Interviewer: What surface does this nanobody cover on its target, an ABM domain-containing protein?

The target: MYTRILRYSVIPEKKEEFLDIQQEIADTYLNSMGGRMQFIRNNNNEQEWIAIQQFESKELYERRIEEVFENIKGAGIPEQLEKILLTPAEETEMDDYYMFMEVIAEETL

The starting nanobody: QVQLQESGGGLVQPGGSLRLSCAASGDTFGDLAVGWYRQAPGHQRELVAVKNVDGYTYYTESVKGRFTISRDNARKMVYLQMNSLKPEDTAVYYCNARSLGLRYLRGRGDDYWGQGTQVTVSS

Structure prediction before any mutation:
């Protein structure tokens, strides 16, 4: 499993625009590569966000990312993000890890 | 391709002001977010300010209200006005230009740095 963690800032007033764009990005990535994406925000600082992206492998990500990027580029998404982001994304990557267990509390009560 | 050159650093007393300038060259400067970073001896380089392509600004908390980032796309200049300077502002200041969106999407894209200019705040 290949995991990318991105830490970045978004203009707080443009949160809804950001979420709409993120849905389109996520759909494009996941239709090509599979996996999952999570987006979380700091409640004490509404401009601070974390994206957690998980794909089957780094090899699959690297093989598909240029095609995915060209689709996103054709939709004008990089230009939209330039107007919404406030800071560079700081990226951490973790390659070749296995998820042996996932525990999710209290799905039904 | 973008090249960046800082100027305007120097020695000032606490409470003083300096204006840093960053001269850019290259065709794509106007398409990039611009920023200032600083690095004090024994510390990691830290983000000070960013101005995105649409003119929105970010400042780290320790400089809010004292520092102002600006840019002039016609002259390809980036500025940092620094007021009410404190000894803890002492650092080498670096100008930066980079794509925020491209690097968010695929982890690579334009990322240009200047050589740095020294700012020293002491009595």
């Amino acid at each position: 499993m290949y995991t990318r963690i991105l830490r970045y800032s978004v203009i707080p007033e443009k949160k809804e625009e950001f979420l709409d764009i993120q849905q389109e990005i996520a759909d494009t990535y996941l239709n090509s590569m599979g996996g999952r994406m999570q987006f979380i925000r700091n409640n004490n600082n509404e401009q601070e966000w974390i994206a957690i992206q998980q794909f089957e492998s780094k090899e699959l990500y690297e093989r598909r990312i240029e095609e995915v990027f060209e689709n996103i580029k054709g939709a004008g998404i990089p230009e939209q993000l330039e107007k919404i982001l406030l800071t560079p994304a700081e990226e951490t990557e973790m390659d070749d890890y296995y998820m042996f267990m996932e525990v999710i509390a209290e799905e039904t009560l | 391709q973008v090249q960046l050159q800082e100027s305007g650093g120097g020695l000032v007393q606490p409470g003083g002001s300096l204006r840093l300038s960053c001269a850019a060259s290259g065709d794509t400067f106007g398409d990039l977010a611009v920023g200032w970073y600083r690095q004090a001896p024994g510390h990691q380089r830290e983000l000070v300010a960013v101005k995105n392509v649409d003119g929105y600004t970010y400042y780290t908390e320790s400089v809010k209200g004292r520092f102002t980032i600006s840019r002039d796309n016609a002259r390809k200049m980036v500025y940092l006005q620094m007021n009410s300077l404190k000894p803890e502002d002492t650092a080498v200041y670096y100008c930066n230009a980079r794509s925020l969106g491209l690097r968010y999407l695929r982890g690579r894209g334009d990322d240009y740095w200047g050589q740095g200019t020294q700012v020293t705040v002491s009595s």

Designer: It covers a largely hydrophobic patch of helices and strands, plus the target's L85 to A89 loop. CDR3 occupies the patch, with CDR2 alongside, near target K83. Numbering runs sequentially along each chain. Structures and outcomes alike are computed, not measured, with each substitution judged by its predicted interface.

Interviewer: What does G107P do in CDR3?

Designer: The glycine has no stable target contact. This design scores above the start and becomes the current lead. Proline finds no steady partner either, but the binder shifts, and its L100 gains a backbone hydrogen bond with target A89. Proline may stiffen the loop usefully.

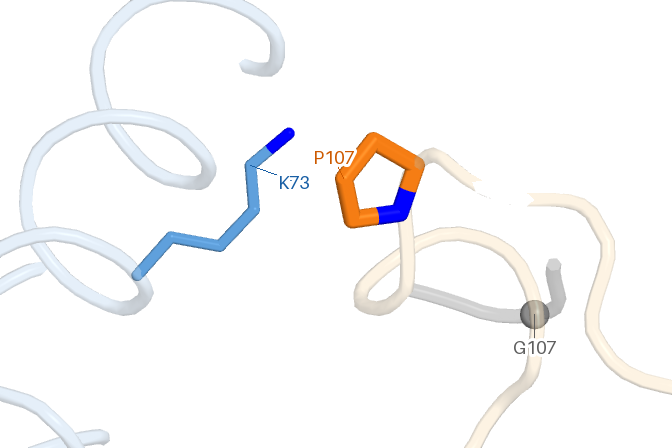
G107P near target K73, with the old side chain gray, the new orange and the target blue. The close-ups each come from a single predicted structure, whose polar contacts are dashed; some don't hold up in repeat predictions, and the text doesn't count them.

Interviewer: And L105K on that background?

Designer: Binder L105 rests against target F69 and I72. Lysine scores far below the current lead. No reliable pose emerges, plausibly because a charge suits this greasy site poorly.

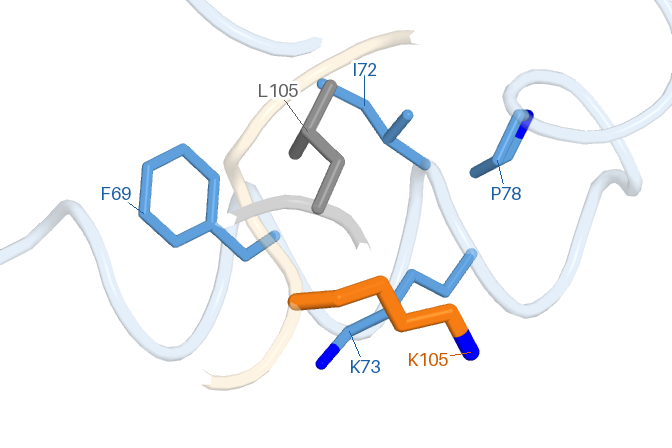
L105K overlaid on the earlier pose, with target F69, I72 and P78.

Interviewer: What about L102K?

Designer: This leucine touches target L6, A89 and E90. The design falls far below the current lead. Its placement is uncertain, so lost hydrophobic packing is only a possible explanation.

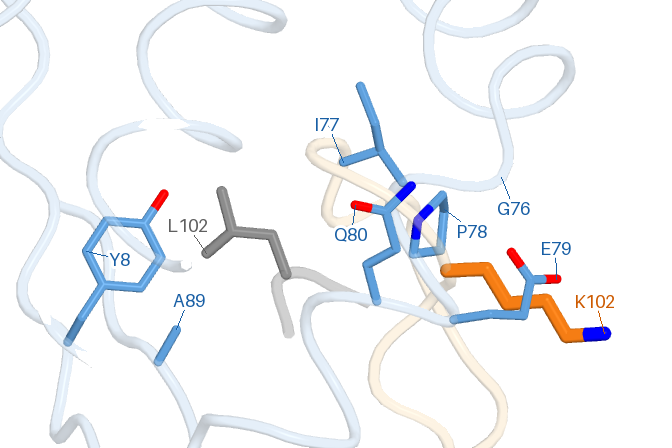
L102K overlaid on the earlier pose, with target Y8, P78 and A89.

Interviewer: How does G101A fare?

Designer: The glycine's backbone hydrogen-bonds to target E82. Alanine scores above it and joins G107P in the current lead. It keeps that bond and nestles against target P78, L81 and E82, while the pose shifts and binder S99 also bonds to E82. The methyl group probably fills a small gap.

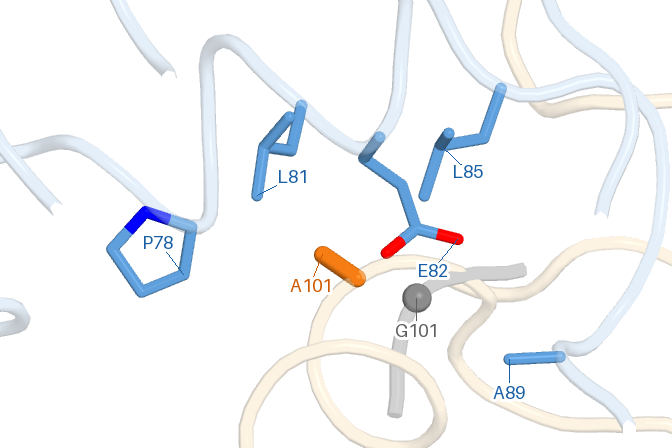
G101A with target P78, L81 and E82.

Interviewer: What happens with Y104F?

Designer: The tyrosine sits among target L6, Y8, F18, Q22, L81 and L85, hydrogen-bonding to Q22. Phenylalanine lands far below the current lead. It touches target Y8, I25 and L81, so the ring may settle differently without its hydroxyl.

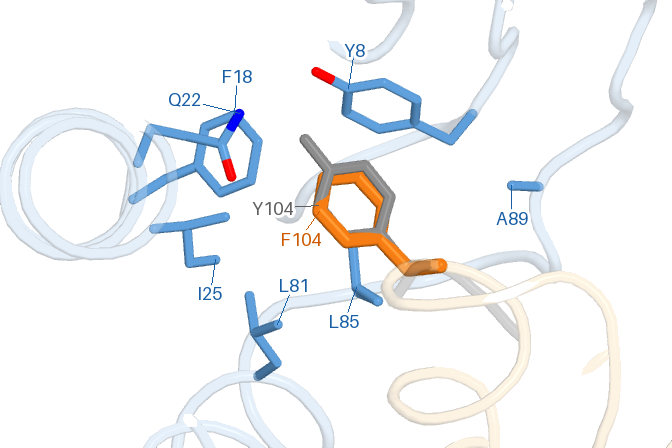
Y104F with target Y8, Q22, I25 and L81.

Interviewer: And L100Y?

Designer: Binder L100 lies along target L85 through P88, its backbone bonded to E82. Tyrosine scores far below leucine. No dependable pose results, and the ring may be too bulky.

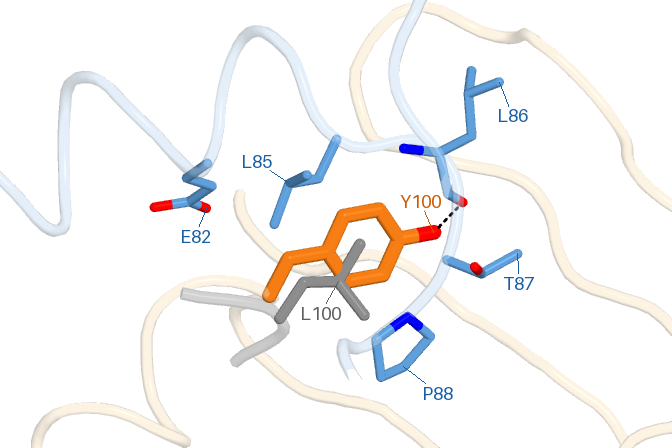
L100Y with target E82 and L85 through P88.

Interviewer: What does Y104V give?

Designer: Replacing the tyrosine that reaches target F18 and Q22 puts this design far below the current lead. Valine touches only target L81 and is probably too short to fill the pocket.

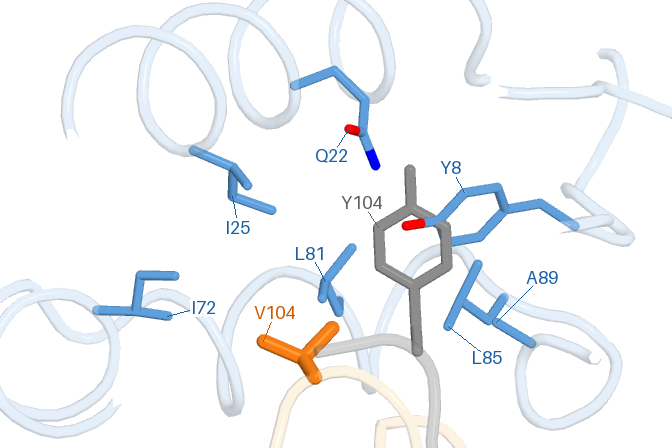
Y104V with target Y8, Q22 and L81.

Interviewer: How about N52I, in CDR2?

Designer: The asparagine hydrogen-bonds to the backbone of target L85. Isoleucine scores far below it. The new side chain leans on target K83 and L86 but cannot make that bond, which likely explains the drop.

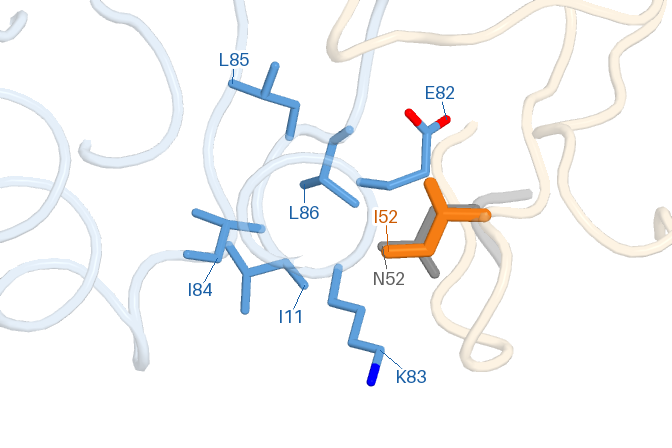
N52I with target K83, L85 and L86.

Interviewer: And P107T?

Designer: In the current lead, the proline now touches target Y61. Threonine comes in far below. It has no lasting contact, and binder L102 leaves target F69, consistent with proline holding the loop in shape.

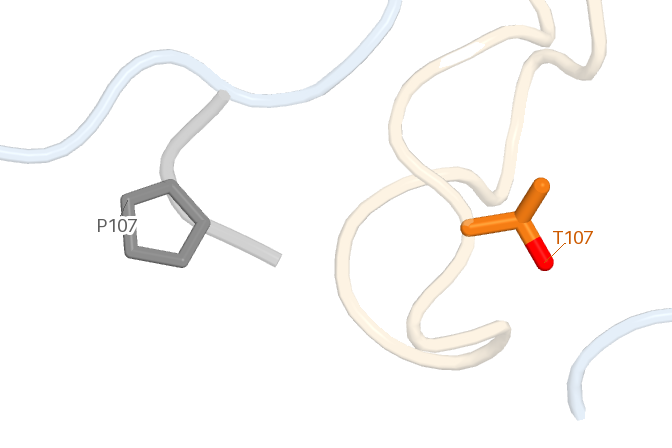
P107T, with the old binder overlaid on the new pose.

Interviewer: What comes of V53R?

Designer: The valine meets target E82 and K83. Arginine scores below the current lead. It keeps only E82, without a salt bridge, and binder R103 loses target P88 and A89. A compact side chain may fit better.

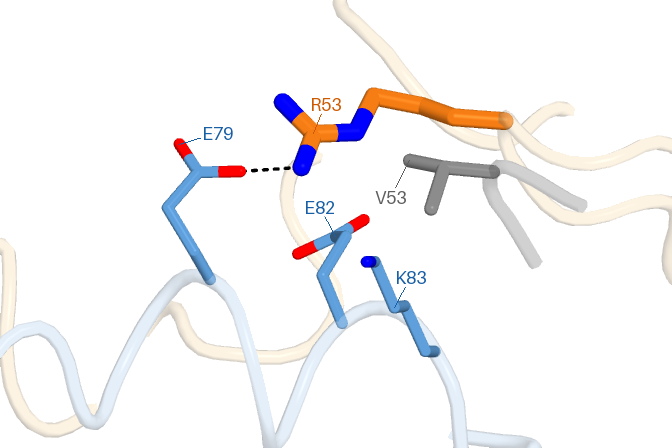
V53R with target E79, E82 and K83.

Interviewer: And Y104R?

Designer: With the tyrosine gone from its pocket by target Y8 and L81, the design scores below the current lead. The pose shifts, and arginine pairs with target E91, hydrogen-bonds to Y61 and touches F69, close to the positive R4. These contacts apparently cannot offset leaving the pocket.

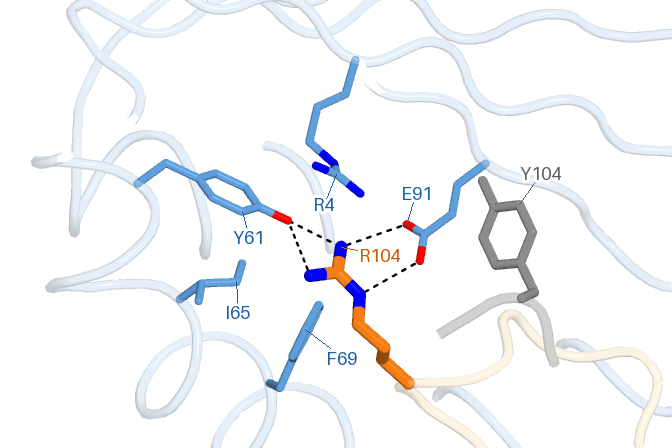
Y104R, old binder overlaid on the new pose, with target R4, Y61 and E91.

Interviewer: What about D54G?

Designer: The aspartate lies against target K83. Glycine scores about level with the current lead and is not kept. It has no persistent contact, suggesting this side chain contributes little.

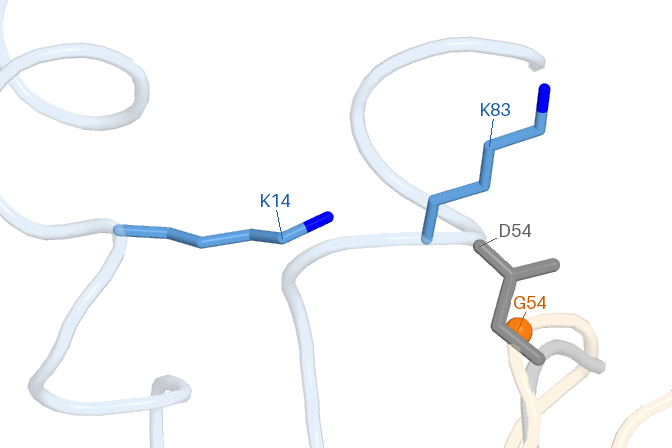
D54G with target K14 and K83.

Interviewer: How does L105I compare?

Designer: The leucine now contacts target I25, F69, I72, P78 and L81, its backbone bonded to Y29. Isoleucine scores far below it. The binder shifts and this residue loses steady contact, so branching nearer the backbone probably spoils the fit.

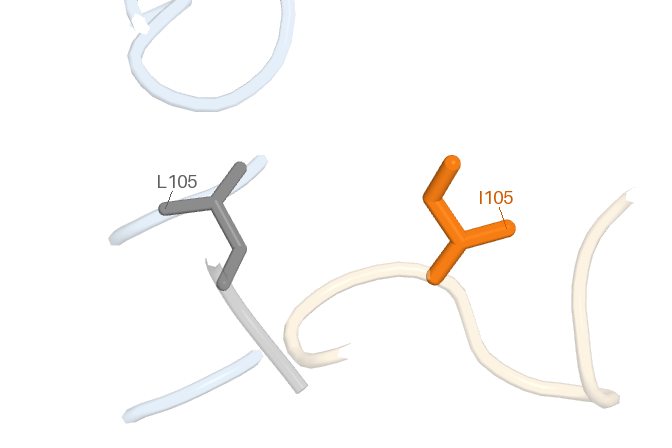
L105I, with the old binder overlaid on the new pose.

Interviewer: And Y104L?

Designer: This removes the ring and its bond to target Q22. The result is roughly even with the current lead, which keeps tyrosine. Leucine touches target L6, Y8 and L85, suggesting that suitable packing can stand in for the bond.

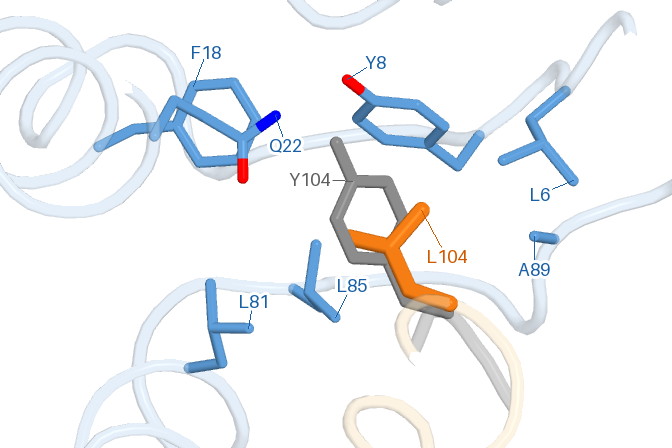
Y104L with target L6, Y8 and L85.

Interviewer: What about Y104N?

Designer: Against the tyrosine, with its reach to target L6, F18 and Q22, asparagine scores below. It retains target Y8, L81 and L85 but may be too polar for them. The contacts do not explain why it fares better than phenylalanine.

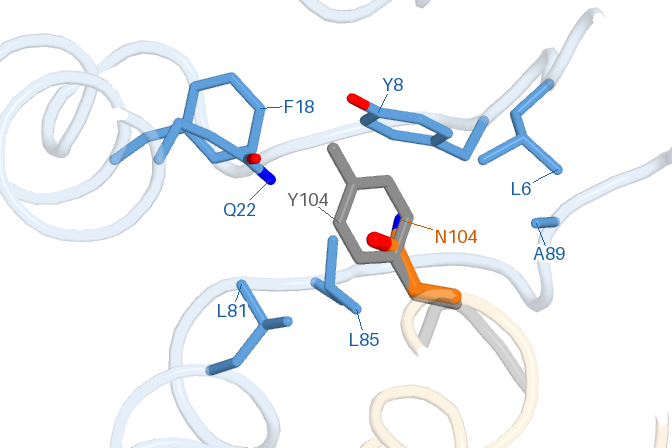
Y104N with target Y8, L81 and L85.

Interviewer: What does R98V do?

Designer: This CDR3 arginine rests on target P88. Valine scores above it and enters the current lead. It also touches P88, so the contacts leave the gain unexplained.

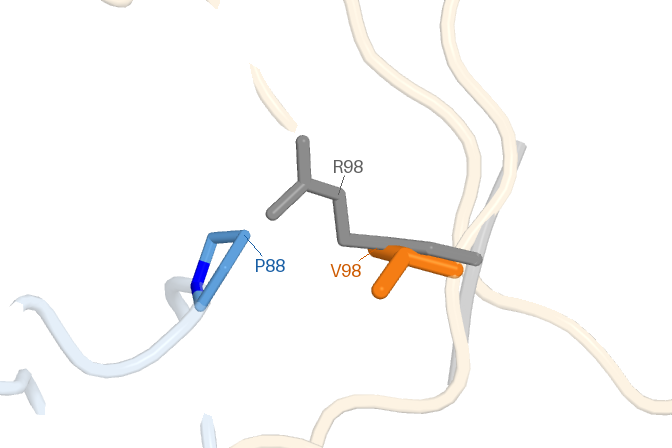
R98V with target P88.

Interviewer: And L100W?

Designer: The leucine still lines target L85 through P88. Tryptophan drops far below the current lead. It keeps those contacts, but binder L47 loses target T87 and binder Y104 loses target L85, as though the bulk displaces its neighbours.

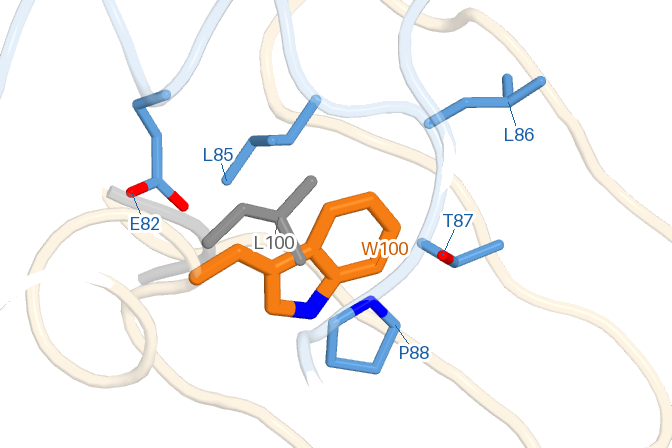
L100W with target L85, T87 and P88.

Interviewer: How about L100R?

Designer: Exchanging that same leucine on the target loop leaves the design far below the current lead. No convincing pose appears, and arginine's length and charge may both interfere.

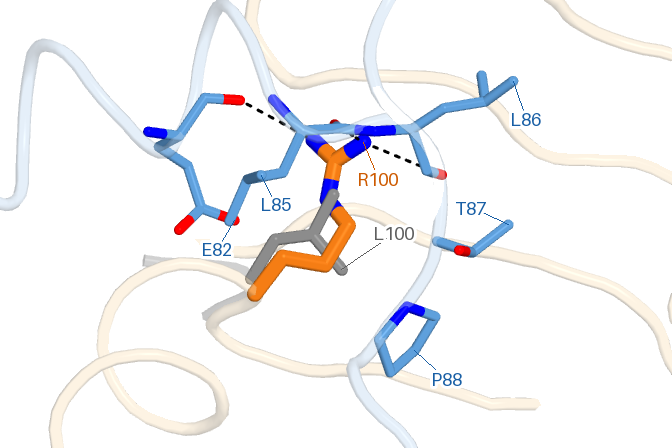
L100R with target E82 and L85 through P88.

Interviewer: Which design is best overall?

Designer: G101A+G107P+R98V, which scores far above the start and has a confidently predicted interface.

Its sequence: QVQLQESGGGLVQPGGSLRLSCAASGDTFGDLAVGWYRQAPGHQRELVAVKNVDGYTYYTESVKGRFTISRDNARKMVYLQMNSLKPEDTAVYYCNAVSLALRYLRPRGDDYWGQGTQVTVSS

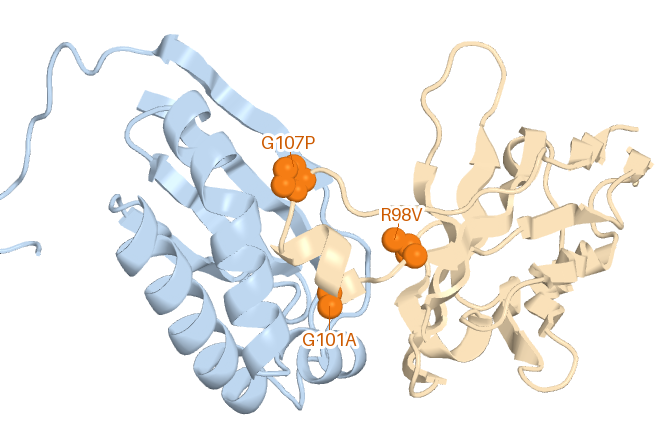
The final complex, target pale blue and binder pale orange, with the substituted side chains as orange spheres.

Interviewer: What does this target want from a binder?

Designer: The predictions favor a closely fitted, hydrophobic CDR3: L100 along the target loop, L102 by target F69, and L105 among the helices. Binder position 104 takes tyrosine or leucine, while alanine at 101, proline at 107 and valine at 98 each help. In CDR2, they favor N52 bonding to the target backbone and a compact V53, whereas D54 looks dispensable. They disfavor positive charges at the hydrophobic positions and large rings at 100. Even similar side chains, as in L105I or Y104F, can be costly, so shape appears to matter alongside hydrophobicity.